Target, a DUF222 domain-containing protein from unclassified Pseudonocardia: MSTTHTAHQHDDRLPVTERVLAALDELTEQFSTIAAEAPDSNTAHALRADRLATICARRVAWWNLLLTRRHRDGLSRLFVRAVIHAAGQEQDRARFWRDAAADWRARAERRPTSDVAGAMSNHHDLGIAS

Starting minibinder: MSEKTWEGIFAVTRALLRMHIEGNNDPKDYAKAIEEVSEKYGALNYPGFRKFVEDLLEIVEEEAEELEEEQ

All structures and changes in binding described here were computed predictions, and none was checked by experiment.

## Candidate 1

With W6→Y and R14→L, predicted affinity was neither raised nor lowered relative to the template, meaning the best design so far, here the starting sequence. Binder Y6 lay against target Q89 and R93, as the tryptophan had. Position 14 traded target L21 and a salt bridge with D25 for nonpolar contact with L24 and W63. Binder R18 took over that bridge, perhaps offsetting the loss. Neither substitution was kept.

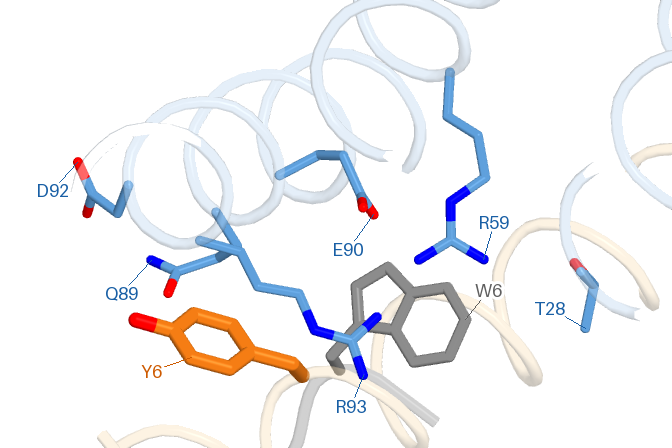
W6→Y near target Q89 and R93, with the old side chain in gray, the new one in orange and target residues in blue. In every panel, a dashed line is a polar contact in that particular model; the text follows the consensus of the predictions, so the two can differ.

## Candidate 2

The T13→A, A33→K variant behaved in the model as a binder equivalent to the template and was not adopted. Binder A13 still met target W63 and A82 but no longer reached V83, while position 33 made no lasting contact in either form. A new salt bridge from binder E7 to target R93 may have compensated.

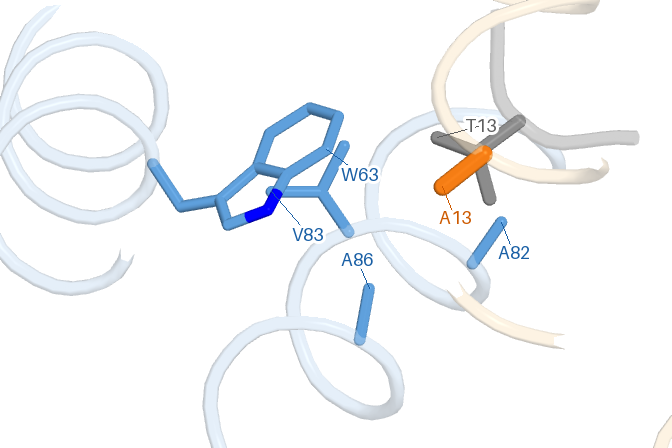
T13→A among target W63, A82, V83 and A86.

## Candidate 3

The interaction made by the T13→D, L17→Y variant lost much of its predicted strength, and the template stood. No reliable bound arrangement emerged. Binder T13 had rested against target W63, A82 and V83, and binder L17 against target T17, L21, F79 and V83. Burying a charge or a bulky phenol in this largely nonpolar patch could each have been costly.

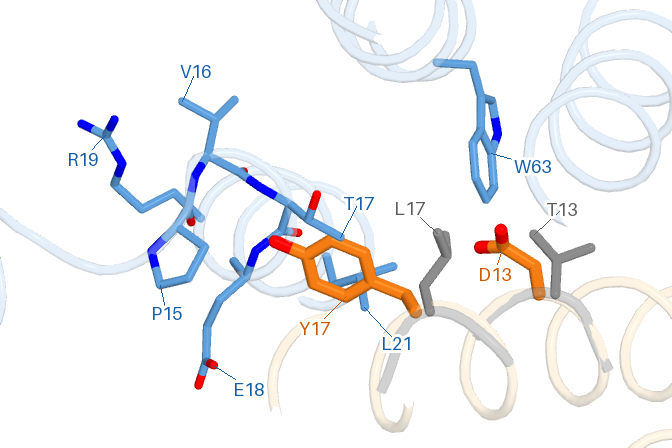
T13→D and L17→Y, overlaid on the template's pose, near target T17, E18, L21 and W63.

## Candidate 4

L16→H and F52→L lowered predicted affinity and were dropped. Binder H16 kept target F79 but lost L78. Binder F52 had covered target A82 and H85, whereas leucine only grazed H85. Both substitutions thinned the hydrophobic cover, a plausible cause that could not be assigned to either alone.

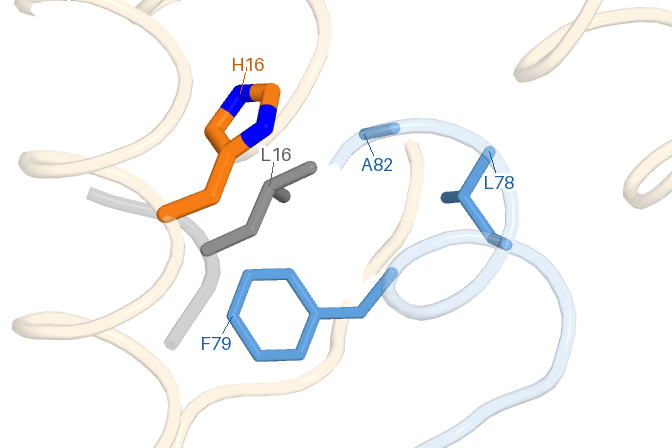
L16→H beside target L78, F79 and A82.

## Candidate 5

The F10→I, I59→Y variant was modelled as a severely compromised binder and was discarded. Binder I10 retained target W63 but lost L24, and binder Y59 retained target L78 and R81 but lost R77. A smaller side chain at one site and a larger one at the other apparently made a poorer overall fit.

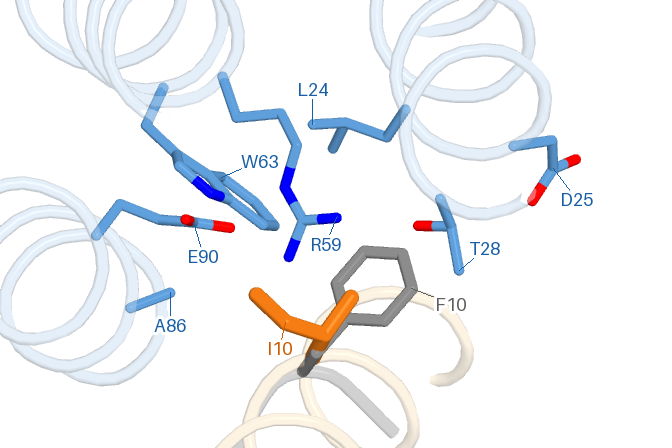
F10→I near target L24, W63 and A86.

## Candidate 6

With M1→P and W6→D, the computed interaction gained strength, and this candidate became the template. Position 1 had no stable target contact before or after. Binder D6 stayed against target Q89 and R93 and added a hydrogen bond to Q89. Binder F10 meanwhile left target L24 for A86, E90 and R93, so the benefit may have come partly from reseating that ring.

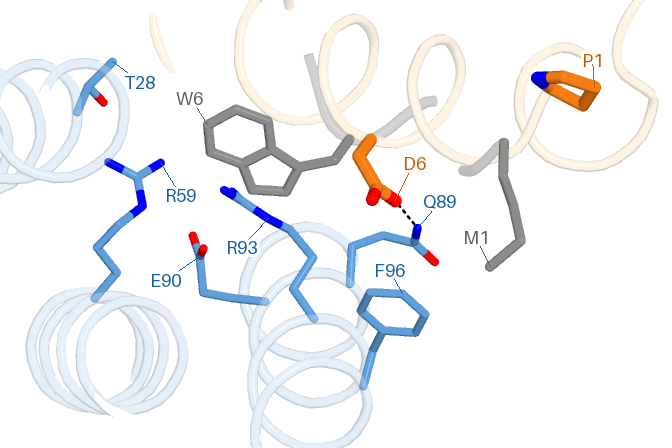
W6→D and M1→P, with target Q89, E90, R93 and F96.

## Candidate 7

D6→G and I34→L sharply lowered expected affinity and were not retained. Binder G6 lost the hydrogen bond to target Q89 and only brushed that region, while position 34 lost its marginal contact with target L78. Binder F10 slipped from target A86 and R93 back toward L24. Glycine's flexibility may also have weakened the binder's first helix.

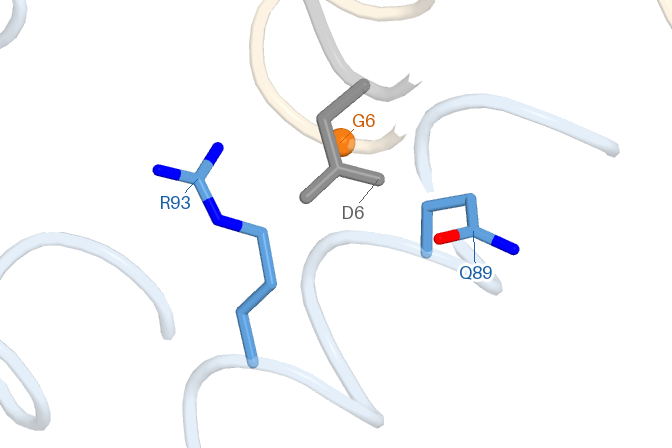
D6→G beside target Q89 and R93.

## Candidate 8

The E62→I, E63→A variant behaved as a far poorer binder in the prediction and was rejected. It could not be placed on the target with confidence. Binder E62 had formed a salt bridge with target R77, and binder E63 had skimmed target S76, R77 and L78. Removing both acids probably cost an electrostatic anchor for the third helix.

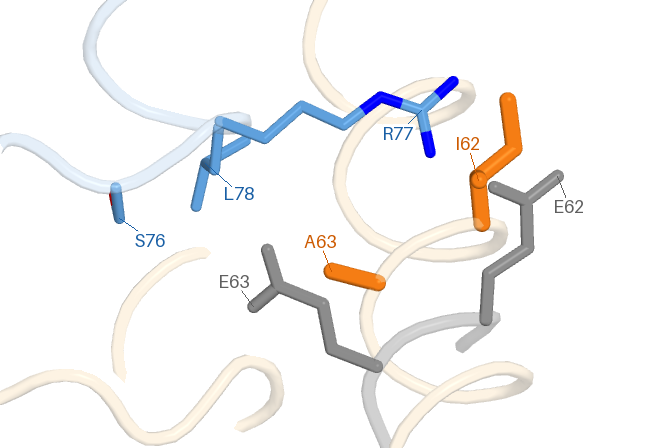
E62→I and E63→A, with target S76, R77 and L78.

## Candidate 9

The interaction predicted for I21→T with E63→Y lost considerable strength, leaving the template unchanged. Binder I21 had leaned on target T17 and E18; threonine hydrogen-bonded to T17 and touched P15 and E18. Binder Y63 made no persistent contact. The new bond seemingly could not make up for reduced hydrophobic surface, the loss of an acid near target R77, or both.

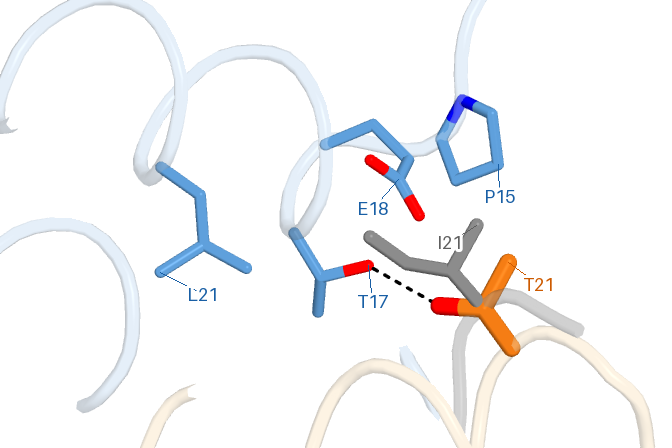
I21→T among target P15, T17, E18 and L21.

## Candidate 10

R14→L and Y30→Q left predicted affinity about where it was and were not carried forward. Binder L14 kept target L21 and exchanged the D25 salt bridge for contact with L24. Binder Q30 held target L78 but not F79. As in the first candidate, a bridge from position 14 appeared replaceable by nonpolar contact.

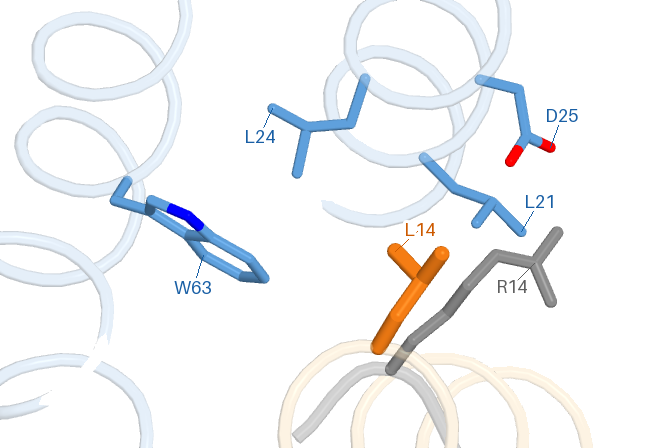
R14→L near target L21, L24, D25 and W63.

## Candidate 11

The D6→R, F10→R variant was computed to be a compromised binder and was set aside. Binder R6 paired with target E90 but sat close to the positive R93. Binder R10 gave up the ring's contacts with target W63, A86, Q89, E90 and R93 and settled beside target R59. Repulsion and lost aromatic packing probably outweighed the new pairing.

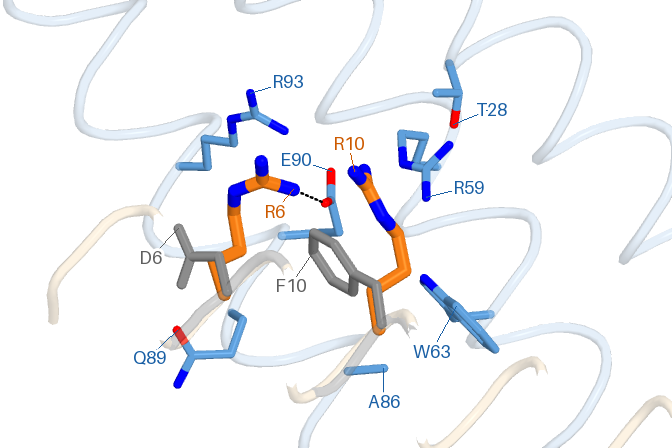
D6→R and F10→R near target R59, W63, E90 and R93.

## Candidate 12

With F10→H and E63→Y, the modelled interaction was much weaker than the template's, and neither was kept. Binder H10 hydrogen-bonded to target W63 but lost A86, Q89 and R93, while binder Y63 rested on target L78. A more polar ring may have suited position 10 poorly, although E63→Y was also present in the ninth candidate's large loss.

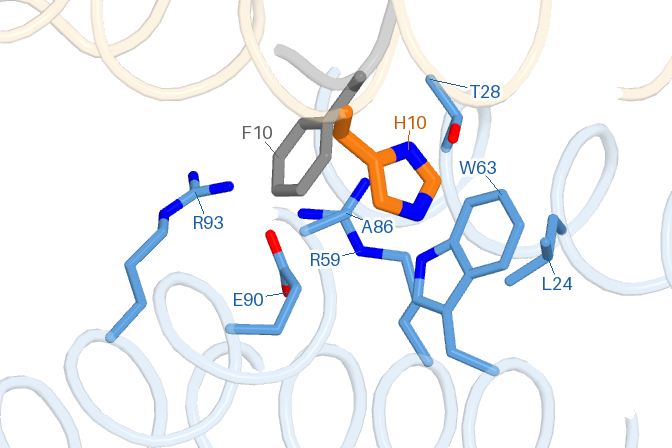
F10→H among target L24, R59, W63 and E90.

## Candidate 13

R14→K and L17→I raised predicted affinity, and both entered the template. Binder K14 preserved the contact with target L21 and the salt bridge with D25. Binder I17 kept target L21 and F79 but lost T17 and V83, while binder R18 gained target L21. These contacts did not clearly explain the improvement from two conservative substitutions.

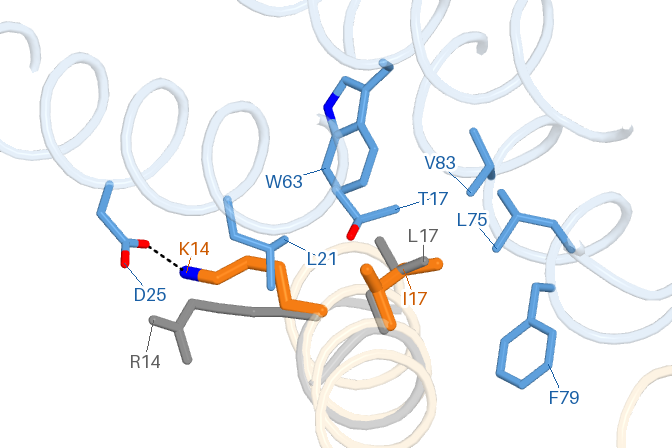
R14→K and L17→I near target L21, D25, F79 and V83.

## Candidate 14

The L16→W, R18→K variant behaved as a weaker binder in the model and was passed over. Binder K18 touched target L21 as arginine had. Binder W16 kept target F79 but left L78 for W63, A82 and V83. The whole binder shifted, possibly to accommodate the indole, and its D6 lost the hydrogen bond to target Q89 while its I9 lost target H85 and A86.

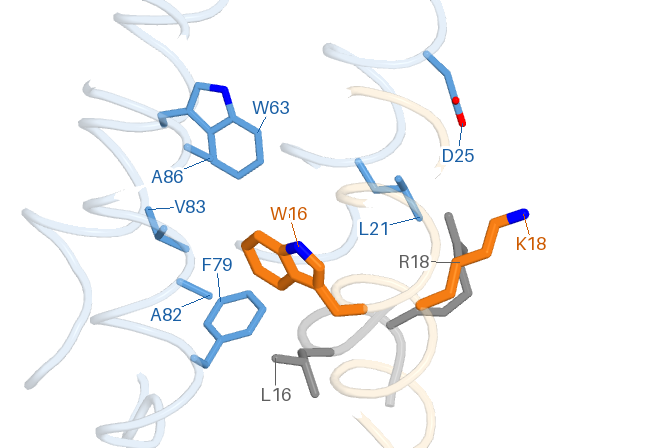
L16→W and R18→K, with target L21, W63, F79, A82 and V83.

## Candidate 15

The interaction made by the I21→F, I59→W variant lost a great deal of predicted strength, so the template remained. Binder F21 kept target T17 but lost E18 and L21; binder W59 kept target R81 but lost R77 and L78. The larger rings reached less of the target, suggesting that these sites suited compact aliphatic shapes.

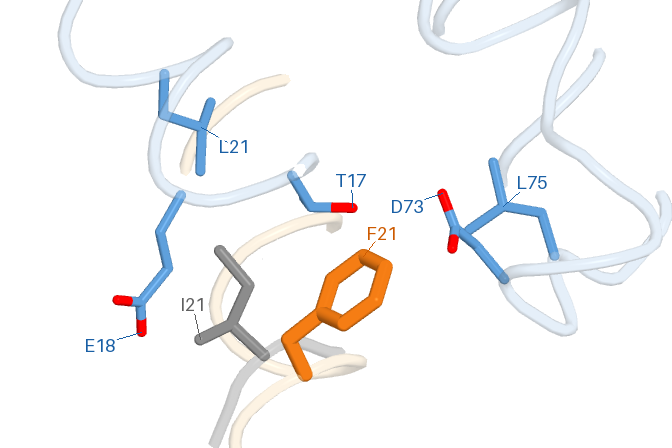
I21→F near target T17, E18 and L21.

## Candidate 16

With E3→G and K14→E, expected affinity was essentially unchanged, as was the template. Binder position 3 lost only a glancing contact with target L126 and G127. Binder E14 faced a like charge at target D25, but kept L21, reached W63 and formed a salt bridge with R59. Having both charges nearby on the target probably made the reversal tolerable.

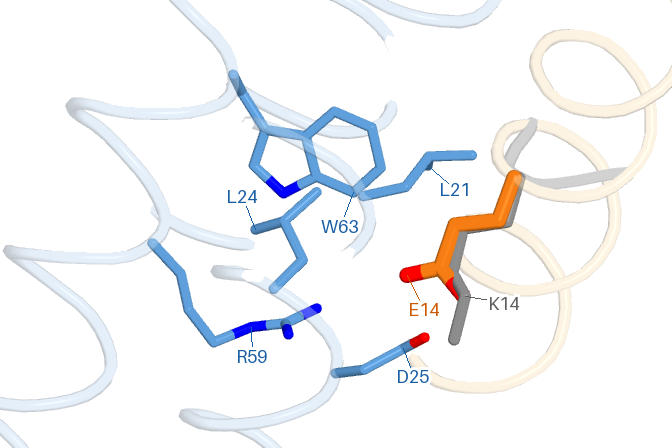
K14→E among target L21, D25, R59 and W63.

## Candidate 17

The L16→F, Y30→L variant was predicted to be a heavily compromised binder and went no further. Binder F16 added target A82 to L78 and F79, while binder L30 lost target F79. Farther away, binder I9 lost target H85, and binder F10 lost target A86 and Q89. As with tryptophan, extra bulk at position 16 may have unseated the first helix.

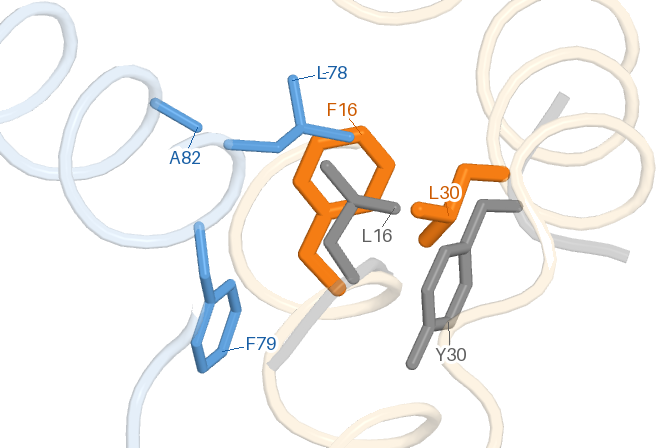
L16→F and Y30→L beside target L78, F79 and A82.

## Candidate 18

With D6→W and Y30→H, the computed interaction gained strength over the template, and both were kept. Binder W6 retained the contacts with target Q89 and R93, adding a hydrogen bond to the Q89 backbone and packing against F96. Binder H30 met target L78 and F79 as tyrosine had, and binder E3 gained target F31 and a salt bridge with R93. Since replacing W6 had earlier accompanied a gain, either its value depended on context or H30 supplied the benefit.

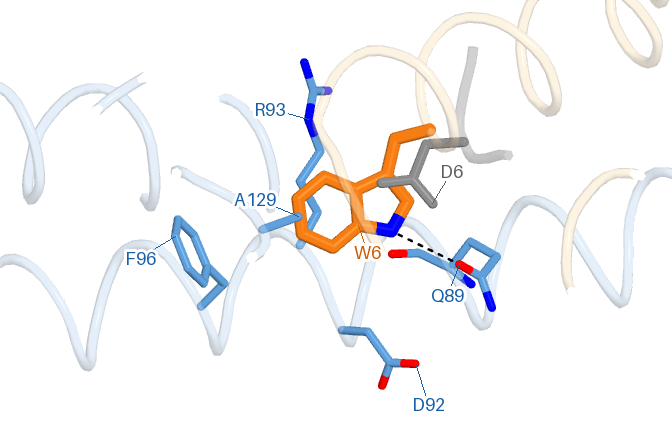
D6→W near target Q89, R93 and F96.

## The resulting design

Candidate 18 was the best overall: PSEKTWEGIFAVTKALIRMHIEGNNDPKDHAKAIEEVSEKYGALNYPGFRKFVEDLLEIVEEEAEELEEEQ

It differed from the start by M1→P, R14→K, L17→I and Y30→H, with position 6 back at tryptophan. Its predicted binding was far better than the starting design's, and its interface was modelled with confidence.

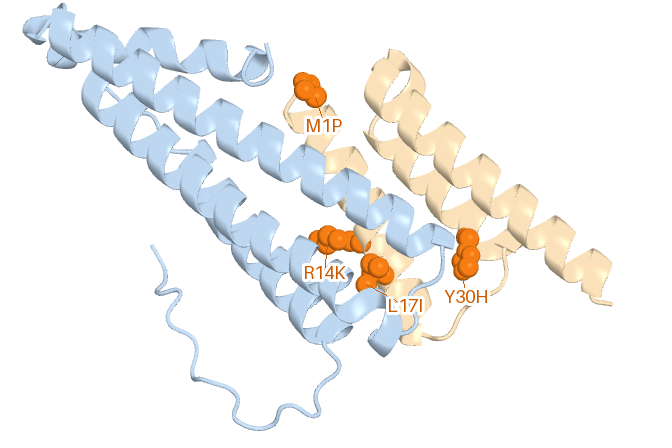
The whole final complex, with the target in pale blue, the binder in pale orange and side chains that differ from the start as orange spheres.

## What the predictions favored

The predictions favored a largely hydrophobic face on the binder's first and third helices, edged with polar contacts. Because substitutions came in pairs, preferences at single positions remained inferences.

On the first helix, they favored phenylalanine at 10 against target W63 and A86, a small uncharged residue at 13 by target A82, and leucine at 16 on target L78 and F79. Isoleucines at 17 and 21 suited the patch around target L21. Position 6 did well with tryptophan or aspartate hydrogen-bonded to target Q89. Position 14 tolerated positive, negative and nonpolar side chains, with lysine in the best design.

On the second helix, histidine or tyrosine at 30 covered target L78 and F79. On the third, binder F52, L56, I59 and V60 lined the target from R77 to H85, although L56 and V60 were never varied. Acids were favored at this end, where binder E62 and E66 paired with target R77.

The changes to avoid, by these predictions, were larger aromatics at binder positions 16, 17, 21 and 59, aspartate at 13, glycine at 6, replacement of F10, and removal of the acids at 62 and 63.